Biochemist: This site asks a binder to solve two problems at once. Greasy side chains need to be covered, yet acids, bases and a threonine sit among them and lose water when a binder lands. The target is the MGS-like domain of the carbamoyl phosphate synthase large chain from Lacticaseibacillus paracasei, and the binder is a 79-residue helical miniprotein. All structures and outcomes here are a prediction model's opinion of the interface, not laboratory measurements. The sequences are:
Target: MHLPQFGRALITVKDADKAEATALAKRFREVGYQLVATSGTAKAFEKTGITVSTIEKLDSGQETILEDIANRKIQLVINTMSADKKVSSDGFRIREAAIEHGVPLMTSLDTAGAILKVLELQAFSISPIKS
Starting binder, our first template: MEERKRFYLRAFENEFALYEAVARIVGPEDLAENPDEIERIGKEAKSAEDLEEYLREMGKVYAAVLEEAVEEAERRRRR

A model of the two together, with the target as the first chain:
Amino acid sequence: MHLPQFGRALITVKDADKAEATALAKRFREVGYQLVATSGTAKAFEKTGITVSTIEKLDSGQETILEDIANRKIQLVINTMSADKKVSSDGFRIREAAIEHGVPLMTSLDTAGAILKVLELQAFSISPIKS
Amino acid sequence: MEERKRFYLRAFENEFALYEAVARIVGPEDLAENPDEIERIGKEAKSAEDLEEYLREMGKVYAAVLEEAVEEAERRRRR
């Protein structure tokens, strides 16, 4: 498994986690990641001025995000929503696609925070452009 | 129920592989868990909820280990 230094990060978190996820999202942007998020999470990010692409619900007829995961167009996934009772839910399908294709999946913001510190160590030790 | 347990076990294996890959960058090389322990935990879990809670707690342990490793790496470079 590889942790890419940059790419597209898919972030979808429960309401309770949105504030902490927003702080992390800013830091992911600073290390070079582009953000993709579900509508509720995207709204939280946009309120703070963070640039983010909003994904459509999966049952809207286009499953582009699942194809993006399968084709390595999404380099990491952060999904803190609890495991759904149904295997057909959007959250479960996204997590399963990430696992199936070996895309890094973080189900807690503790994990996401730790991984981000590693990315920052690599980015800032090589290119300290954020003065 | 069994499907949810299998999902959590696969999620945990994915997360552990991520920690191993990152540990090769910053250290430490030896993480707290190994593949045999992961399999044992899956067999011993009584429910998907028990497994979910265990995975959440292990995520905190792994995160703390990596954060300490990053801090030590930074100290070496600032020396």

Biochemist: Helix 1 and helix 3 of the binder face the target. What happens with E15K+R77H, one substitution on each helix?

Structural biologist: Predicted affinity decreases, so the template stays. In the template, E15 hydrogen-bonds to target T111 and packs against it, while R77 packs on L121 and hydrogen-bonds to S125. The mutant gives no pose reliable enough to read new contacts from. E15K reverses a charge beside T111, which may disturb that contact, but the pair can't be separated.

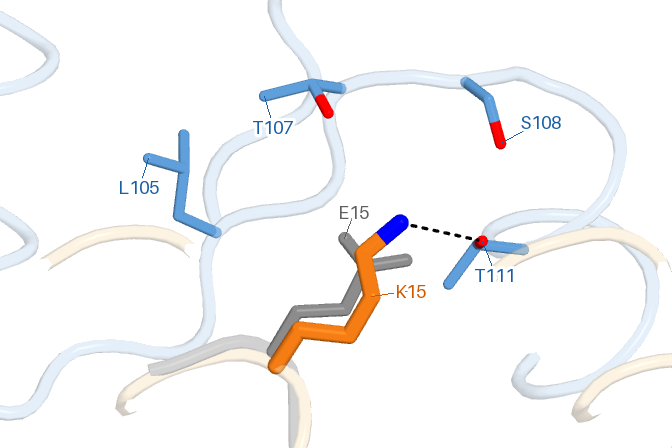
Close-up of E15K, with the old side chain in gray, the new one in orange and target residues L105, T107, S108 and T111 in blue. Here and below, any dashes link polar atoms that lie close in one sampled model; the discussion ignores those that don't recur across predictions.

Biochemist: Next is L18M+L66W, again one substitution per helix.

Structural biologist: Predicted binding is weaker, and the template is kept. L18 on helix 1 fills a greasy pocket lined by target M1, L3, P104, M106 and I115; L66 on helix 3 rests on A114. Again the model settles on no trustworthy pose, so the contacts can't explain the drop. Tryptophan is much bulkier than leucine and may not fit over A114, though L18M could equally be at fault.

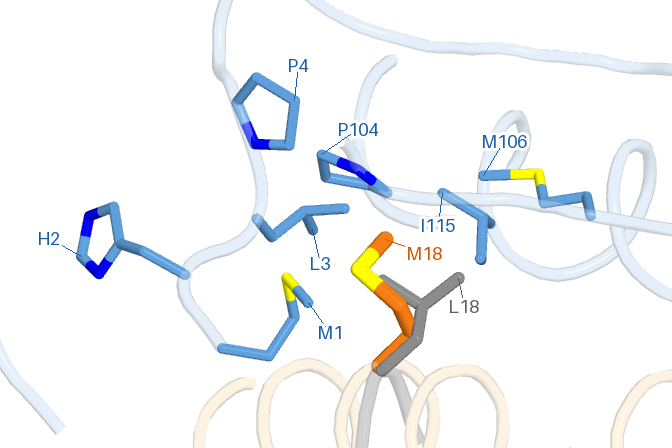
Close-up of L18M with target residues M1, H2, L3, P4, P104, M106 and I115.

Biochemist: F7 sits near the start of helix 1. What does F7H do?

Structural biologist: Predicted affinity increases greatly, and this mutant becomes the template. F7 packs on target F92, R95 and I99. H7 still packs on F92 and R95, trades I99 for E96, and adds hydrogen bonds to both R95 and E96. The likely reason is that histidine keeps an aromatic ring while offering polar atoms to two charged neighbors.

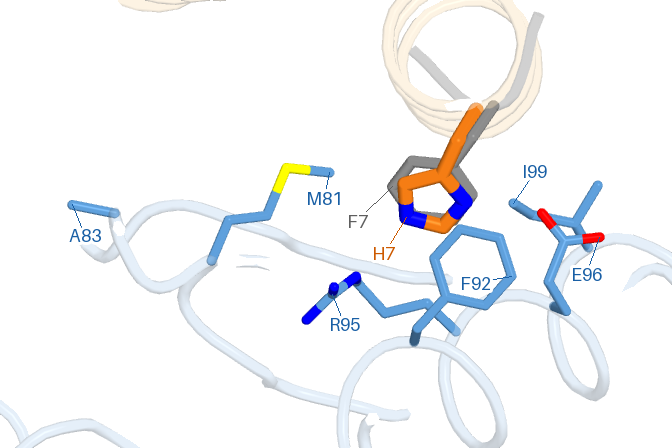
Close-up of F7H with target residues M81, A83, F92, R95, E96 and I99.

Biochemist: On helix 3, consider E67D+E74S in the new template.

Structural biologist: Predicted binding is weaker, so H7 stays in an otherwise unchanged template. E67 forms a salt bridge with target K117 and packs on K117 and A114. D67 keeps the salt bridge but loses A114, and S74 nearly lets go of L121, which E74 had covered. Both new side chains are shorter, which probably costs contact area. Which one matters more is unknown.

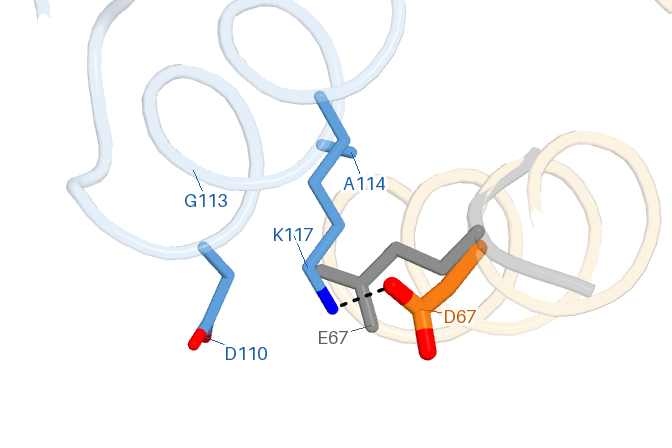
Close-up of E67D with target residues D110, G113, A114 and K117.

Biochemist: R56, also on helix 3, has no steady contact with the target. What about R56H?

Structural biologist: Predicted affinity decreases sharply, and the template holds. The model finds no dependable pose for the mutant, and since R56 wasn't touching the target steadily, no lost contact accounts for the fall.

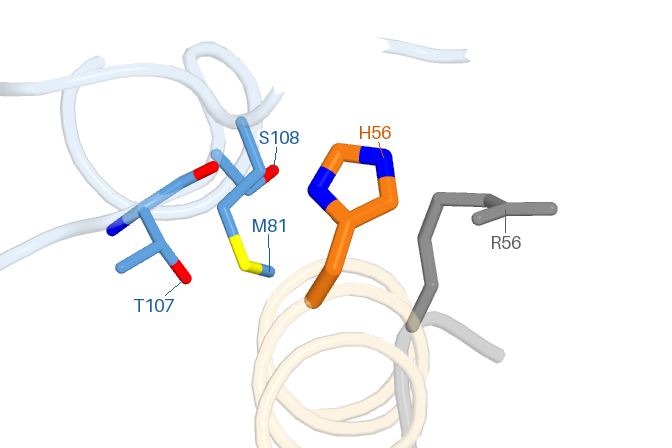
Close-up of R56H with target residues M81, T107 and S108.

Biochemist: Back on helix 1, take R4I+L18T.

Structural biologist: This mutant's predicted binding is weaker, and the template remains. I4 gains packing on target K85, which R4 hardly reached. T18, however, keeps only P104 and gives up M1, L3, M106 and I115. Elsewhere, Y19 loses both its packing and its hydrogen bond at T111. Threonine is smaller and more polar than leucine, so it probably fills the greasy pocket poorly, but the substitutions came together and the blame can't be fixed on one.

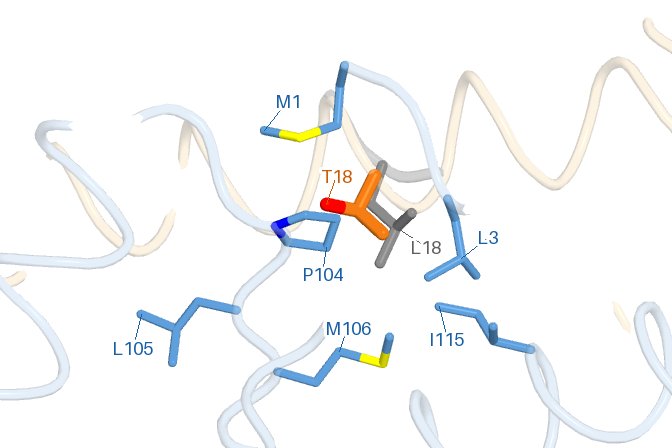
Close-up of L18T with target residues M1, L3, P104, L105, M106 and I115.

Biochemist: R10N+V22A changes two more helix 1 positions. How does it fare?

Structural biologist: Predicted affinity increases greatly, and both substitutions enter the template. R10 makes a salt bridge with target E96 and packs on I99; N10 keeps only I99. V22 touches L3, I115 and V118, while A22 touches only V118. Nearby, I25 picks up L3 and A21 moves from M1 to H2. Direct contacts shrink, so they don't explain the gain. One possibility is that the smaller side chains let their neighbors settle better.

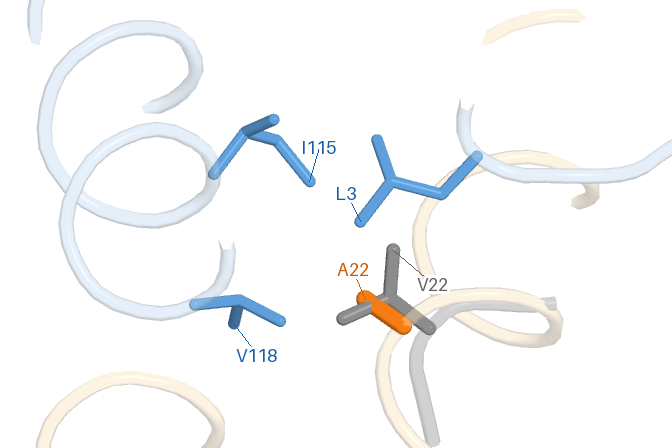
Close-up of V22A with target residues L3, I115 and V118.

Biochemist: R79 is the binder's last residue, in a loop. What does R79Q change?

Structural biologist: Predicted affinity is essentially unchanged, so the template isn't replaced. R79 has no steady contact, and Q79 only grazes target S131. With so little at stake there, a neutral result is unsurprising.

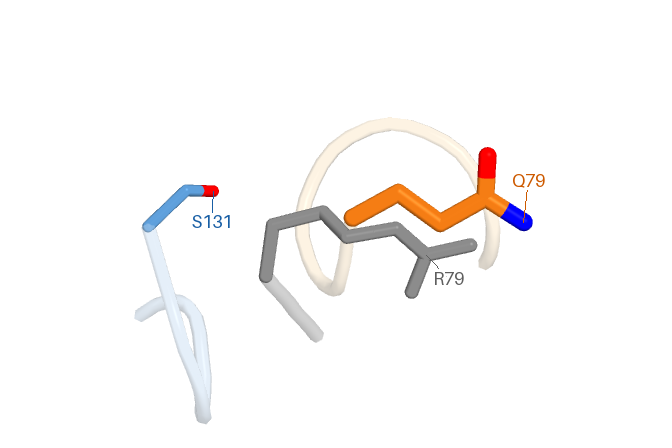
Close-up of R79Q with target residue S131.

Biochemist: Now N10R, which restores the arginine at position 10 but leaves A22 in place.

Structural biologist: Predicted binding is weaker, and N10 is retained. R10 regains its salt bridge with target E96 and still packs on I99, yet that doesn't pay off. Perhaps burying the charge costs more than the salt bridge returns. This mutant also isolates position 10: with A22 present, asparagine is favored over arginine. V22A alone remains untested.

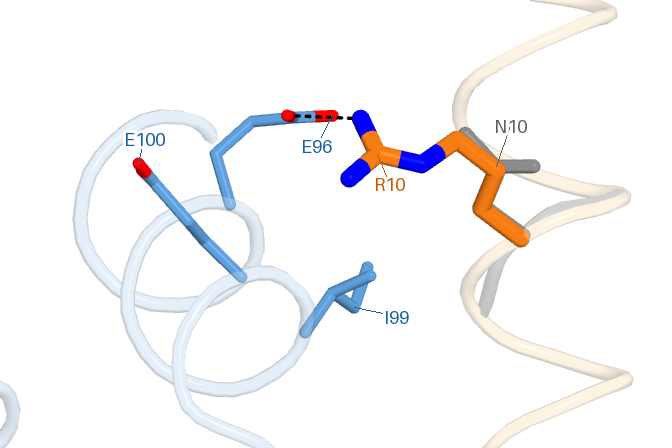
Close-up of N10R with target residues E96, I99 and E100.

Biochemist: Consider R56H+R79Q together in this template.

Structural biologist: Predicted affinity decreases sharply, and the template stands. H56 now finds partners: it packs on target M81, T107 and S108 and hydrogen-bonds to T107, including its backbone. But the whole binder shifts. H7 loses its packing on F92 and its hydrogen bond to R95, and E3 leaves V87. The new contacts probably come at the expense of better ones around H7. R79Q alone was neutral, so suspicion falls on R56H.

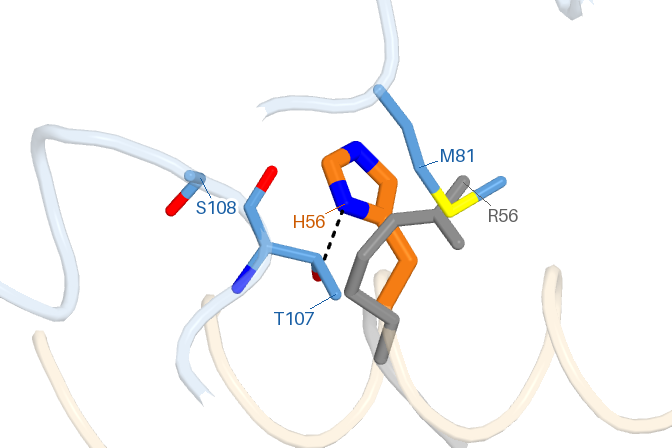
Close-up of R56H from the double mutant, with the old binder laid onto the new pose and target residues M81, T107 and S108.

Biochemist: Then what does R56H do by itself here?

Structural biologist: Predicted binding is much weaker, and the template is unchanged. The pose shifts in the same way: H56 packs on target M81 and T107 and hydrogen-bonds to T107, while H7 again gives up F92 and R95. So R56H is enough to cause a large drop without R79Q, plausibly by pulling helix 1 out of register with its partners.

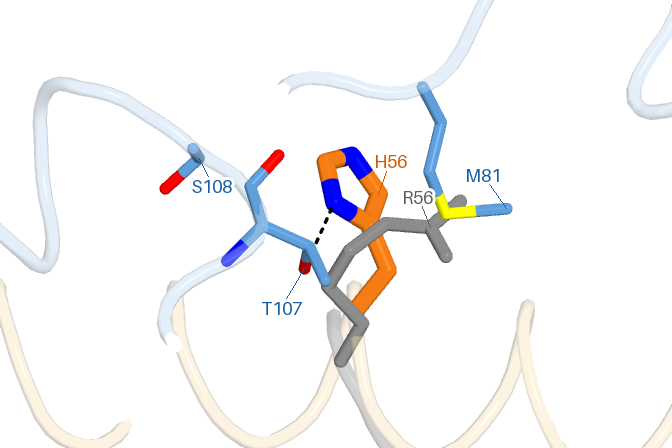
Close-up of R56H as a single substitution, with the old binder laid onto the new pose and target residues M81, T107 and S108.

Biochemist: A21 lies on helix 1 near the target's first residues. How about A21G?

Structural biologist: Predicted affinity decreases, so A21 stays. A21 packs on target H2, whereas G21 only brushes M1. L18 also loses M1 and I115, and L66 loses V118. Glycine has no side chain to pack with, which probably loosens this greasy edge.

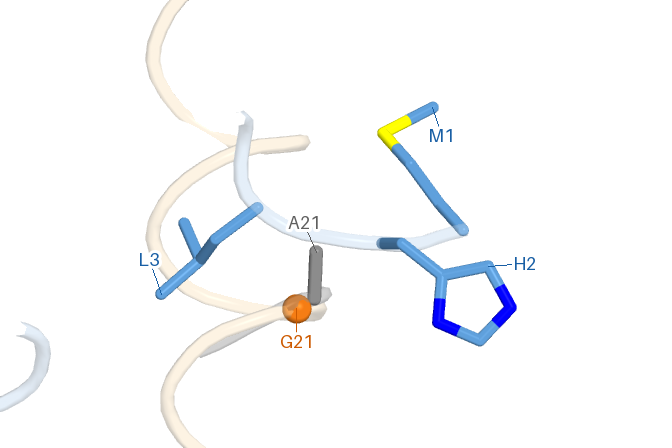
Close-up of A21G with target residues M1, H2 and L3.

Biochemist: Position 7 again, this time H7Q.

Structural biologist: Predicted binding is much weaker, and H7 is kept. Q7 still hydrogen-bonds to target R95 and E96, adds one to the backbone of F92, and packs on F92. What disappears is the packing on R95 and E96, along with E3's contact with V87. Hydrogen bonds alone evidently aren't enough in the model. F7 had the ring without the polarity and Q7 has the polarity without the ring, so histidine's combination of the two is the likely advantage.

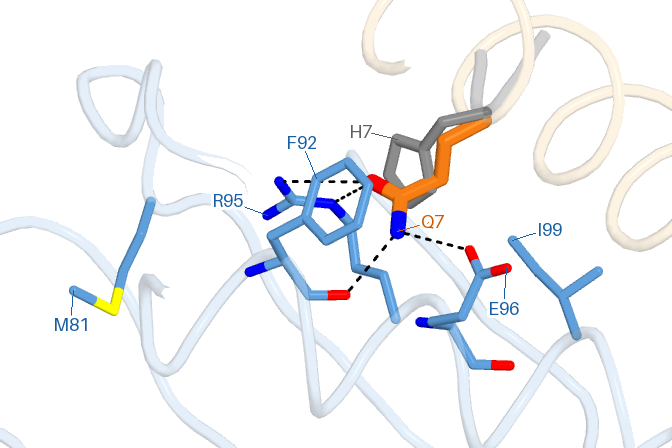
Close-up of H7Q with target residues M81, F92, R95, E96 and I99.

Biochemist: What of N10R+L18V?

Structural biologist: Predicted affinity decreases, and the template carries on. R10 again pairs with target E96. V18 keeps M1, P104 and I115 but loses M106, as expected of a smaller side chain. A21 and I25 also lose H2 and L3. Since N10R is unfavorable alone, L18V can't be judged from this mutant.

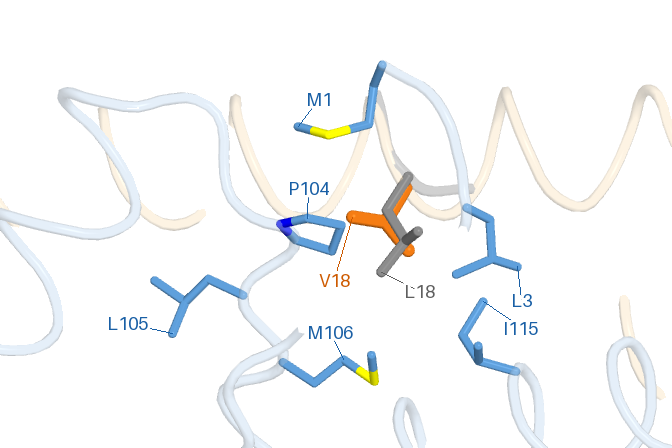
Close-up of L18V with target residues M1, L3, P104, L105, M106 and I115.

Biochemist: On helix 3, try Y54K+A63S.

Structural biologist: Predicted binding is weaker, so neither substitution is adopted. Position 54 has no steady target contact before or after. S63 keeps A63's packing on target D110 and adds a hydrogen bond to its backbone, but K60 loses its own contact with D110. That loss may contribute; otherwise the contacts leave the result largely unexplained, and the two substitutions can't be told apart.

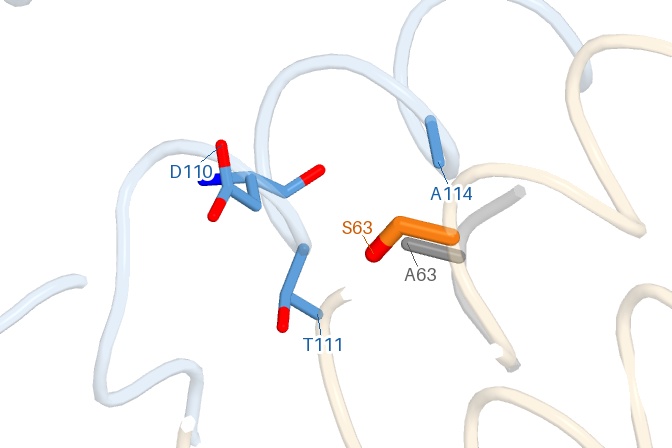
Close-up of A63S with target residues D110, T111 and A114.

Biochemist: K60 neighbors that same aspartate. Does K60R behave differently?

Structural biologist: Predicted affinity decreases, and K60 remains. K60 packs on target D110, and R60 makes a salt bridge with it. Meanwhile E67 loses its salt bridge with K117, and E3 loses V87. One charge pair seems to be bought with another, which may be why nothing is gained.

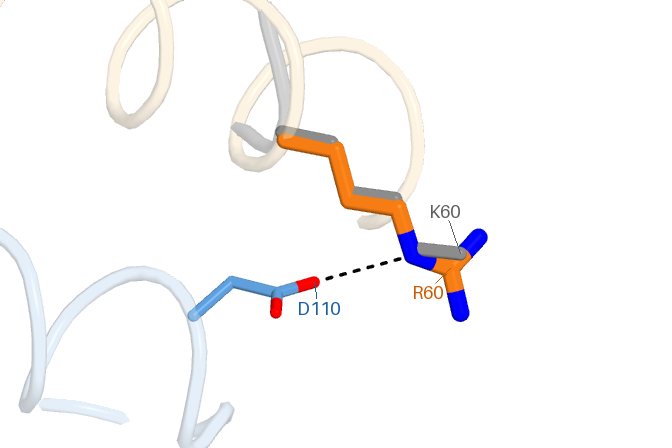
Close-up of K60R with target residue D110.

Biochemist: N10R+V26L pairs a familiar substitution with a new one on helix 1.

Structural biologist: Predicted affinity decreases sharply, and the template is retained. R10 regains target E96, L26 packs on V118 just as V26 does, and K60 loses D110. The fall is larger than for N10R alone, which hints that the bulkier L26 does harm, though V26L is never tested by itself.

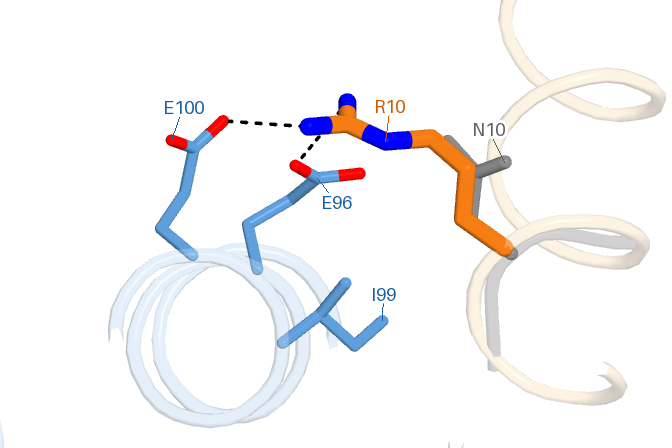
Close-up of N10R from this double mutant, with target residues E96, I99 and E100.

Biochemist: And E3I, near the start of helix 1?

Structural biologist: Predicted binding is about the same, so the template is not replaced. E3 packs on target V87; I3 only skims V87 and F92, while Y8 gains a hydrogen bond to the backbone of D84. These small changes may simply offset each other.

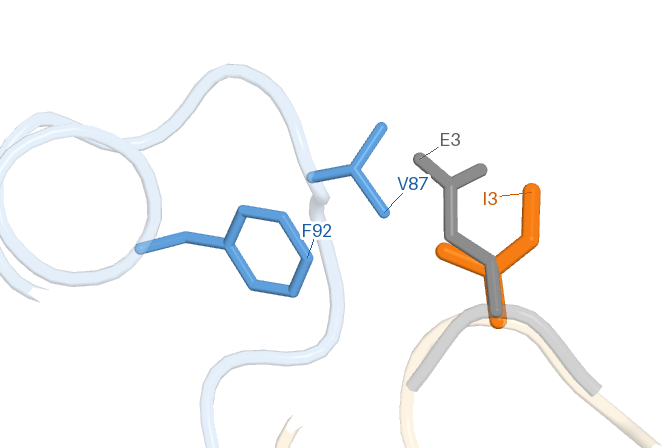
Close-up of E3I with target residues V87 and F92.

Biochemist: Which design finishes as the overall best?

Structural biologist: The template carrying F7H+R10N+V22A, with a much stronger predicted affinity than the starting binder and a confident predicted interface.
Final binder: MEERKRHYLNAFENEFALYEAAARIVGPEDLAENPDEIERIGKEAKSAEDLEEYLREMGKVYAAVLEEAVEEAERRRRR

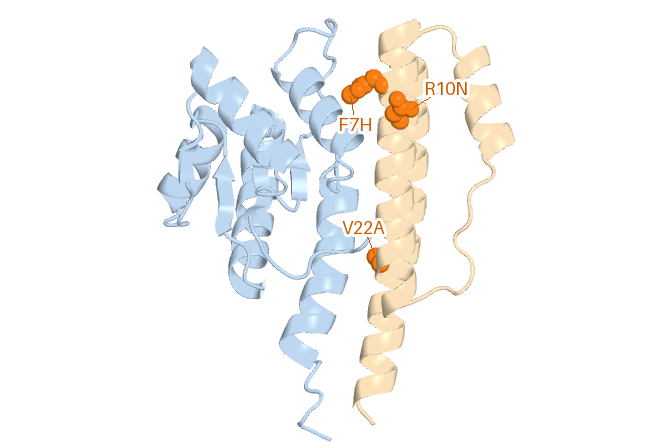
The whole final complex, with the target in pale blue, the binder in pale orange and the side chains that differ from the start shown as orange spheres.

Biochemist: So what does this target want from a binder?

Structural biologist: The predictions favor a histidine at position 7, aromatic and polar at once, against F92, R95 and E96. At position 10 they favor a neutral asparagine beside I99 over an arginine reaching for E96, at least with A22 present. A22 arrived with N10, so its own share is unknown.

Biochemist: And the greasy center?

Structural biologist: L18 fills the pocket of M1, P104, M106 and I115, with I25 and V26 covering L3 and V118. Every mutant that changes L18 is predicted weaker, but always alongside another substitution, so keeping leucine is sensible rather than proven. A21 is favored over glycine.

Biochemist: What about the polar rim?

Structural biologist: E15 and Y19 serve T111, and E67 pairs with K117; keeping those acids is reasonable, though their substitutions were tested only in pairs. K60 is favored over arginine at D110. Avoid histidine at position 56, which twice comes with a shifted pose, while positions 3 and 79 tolerate the changes tried. The broader lesson is to judge a new salt bridge or hydrogen bond by what the rest of the interface gives up for it.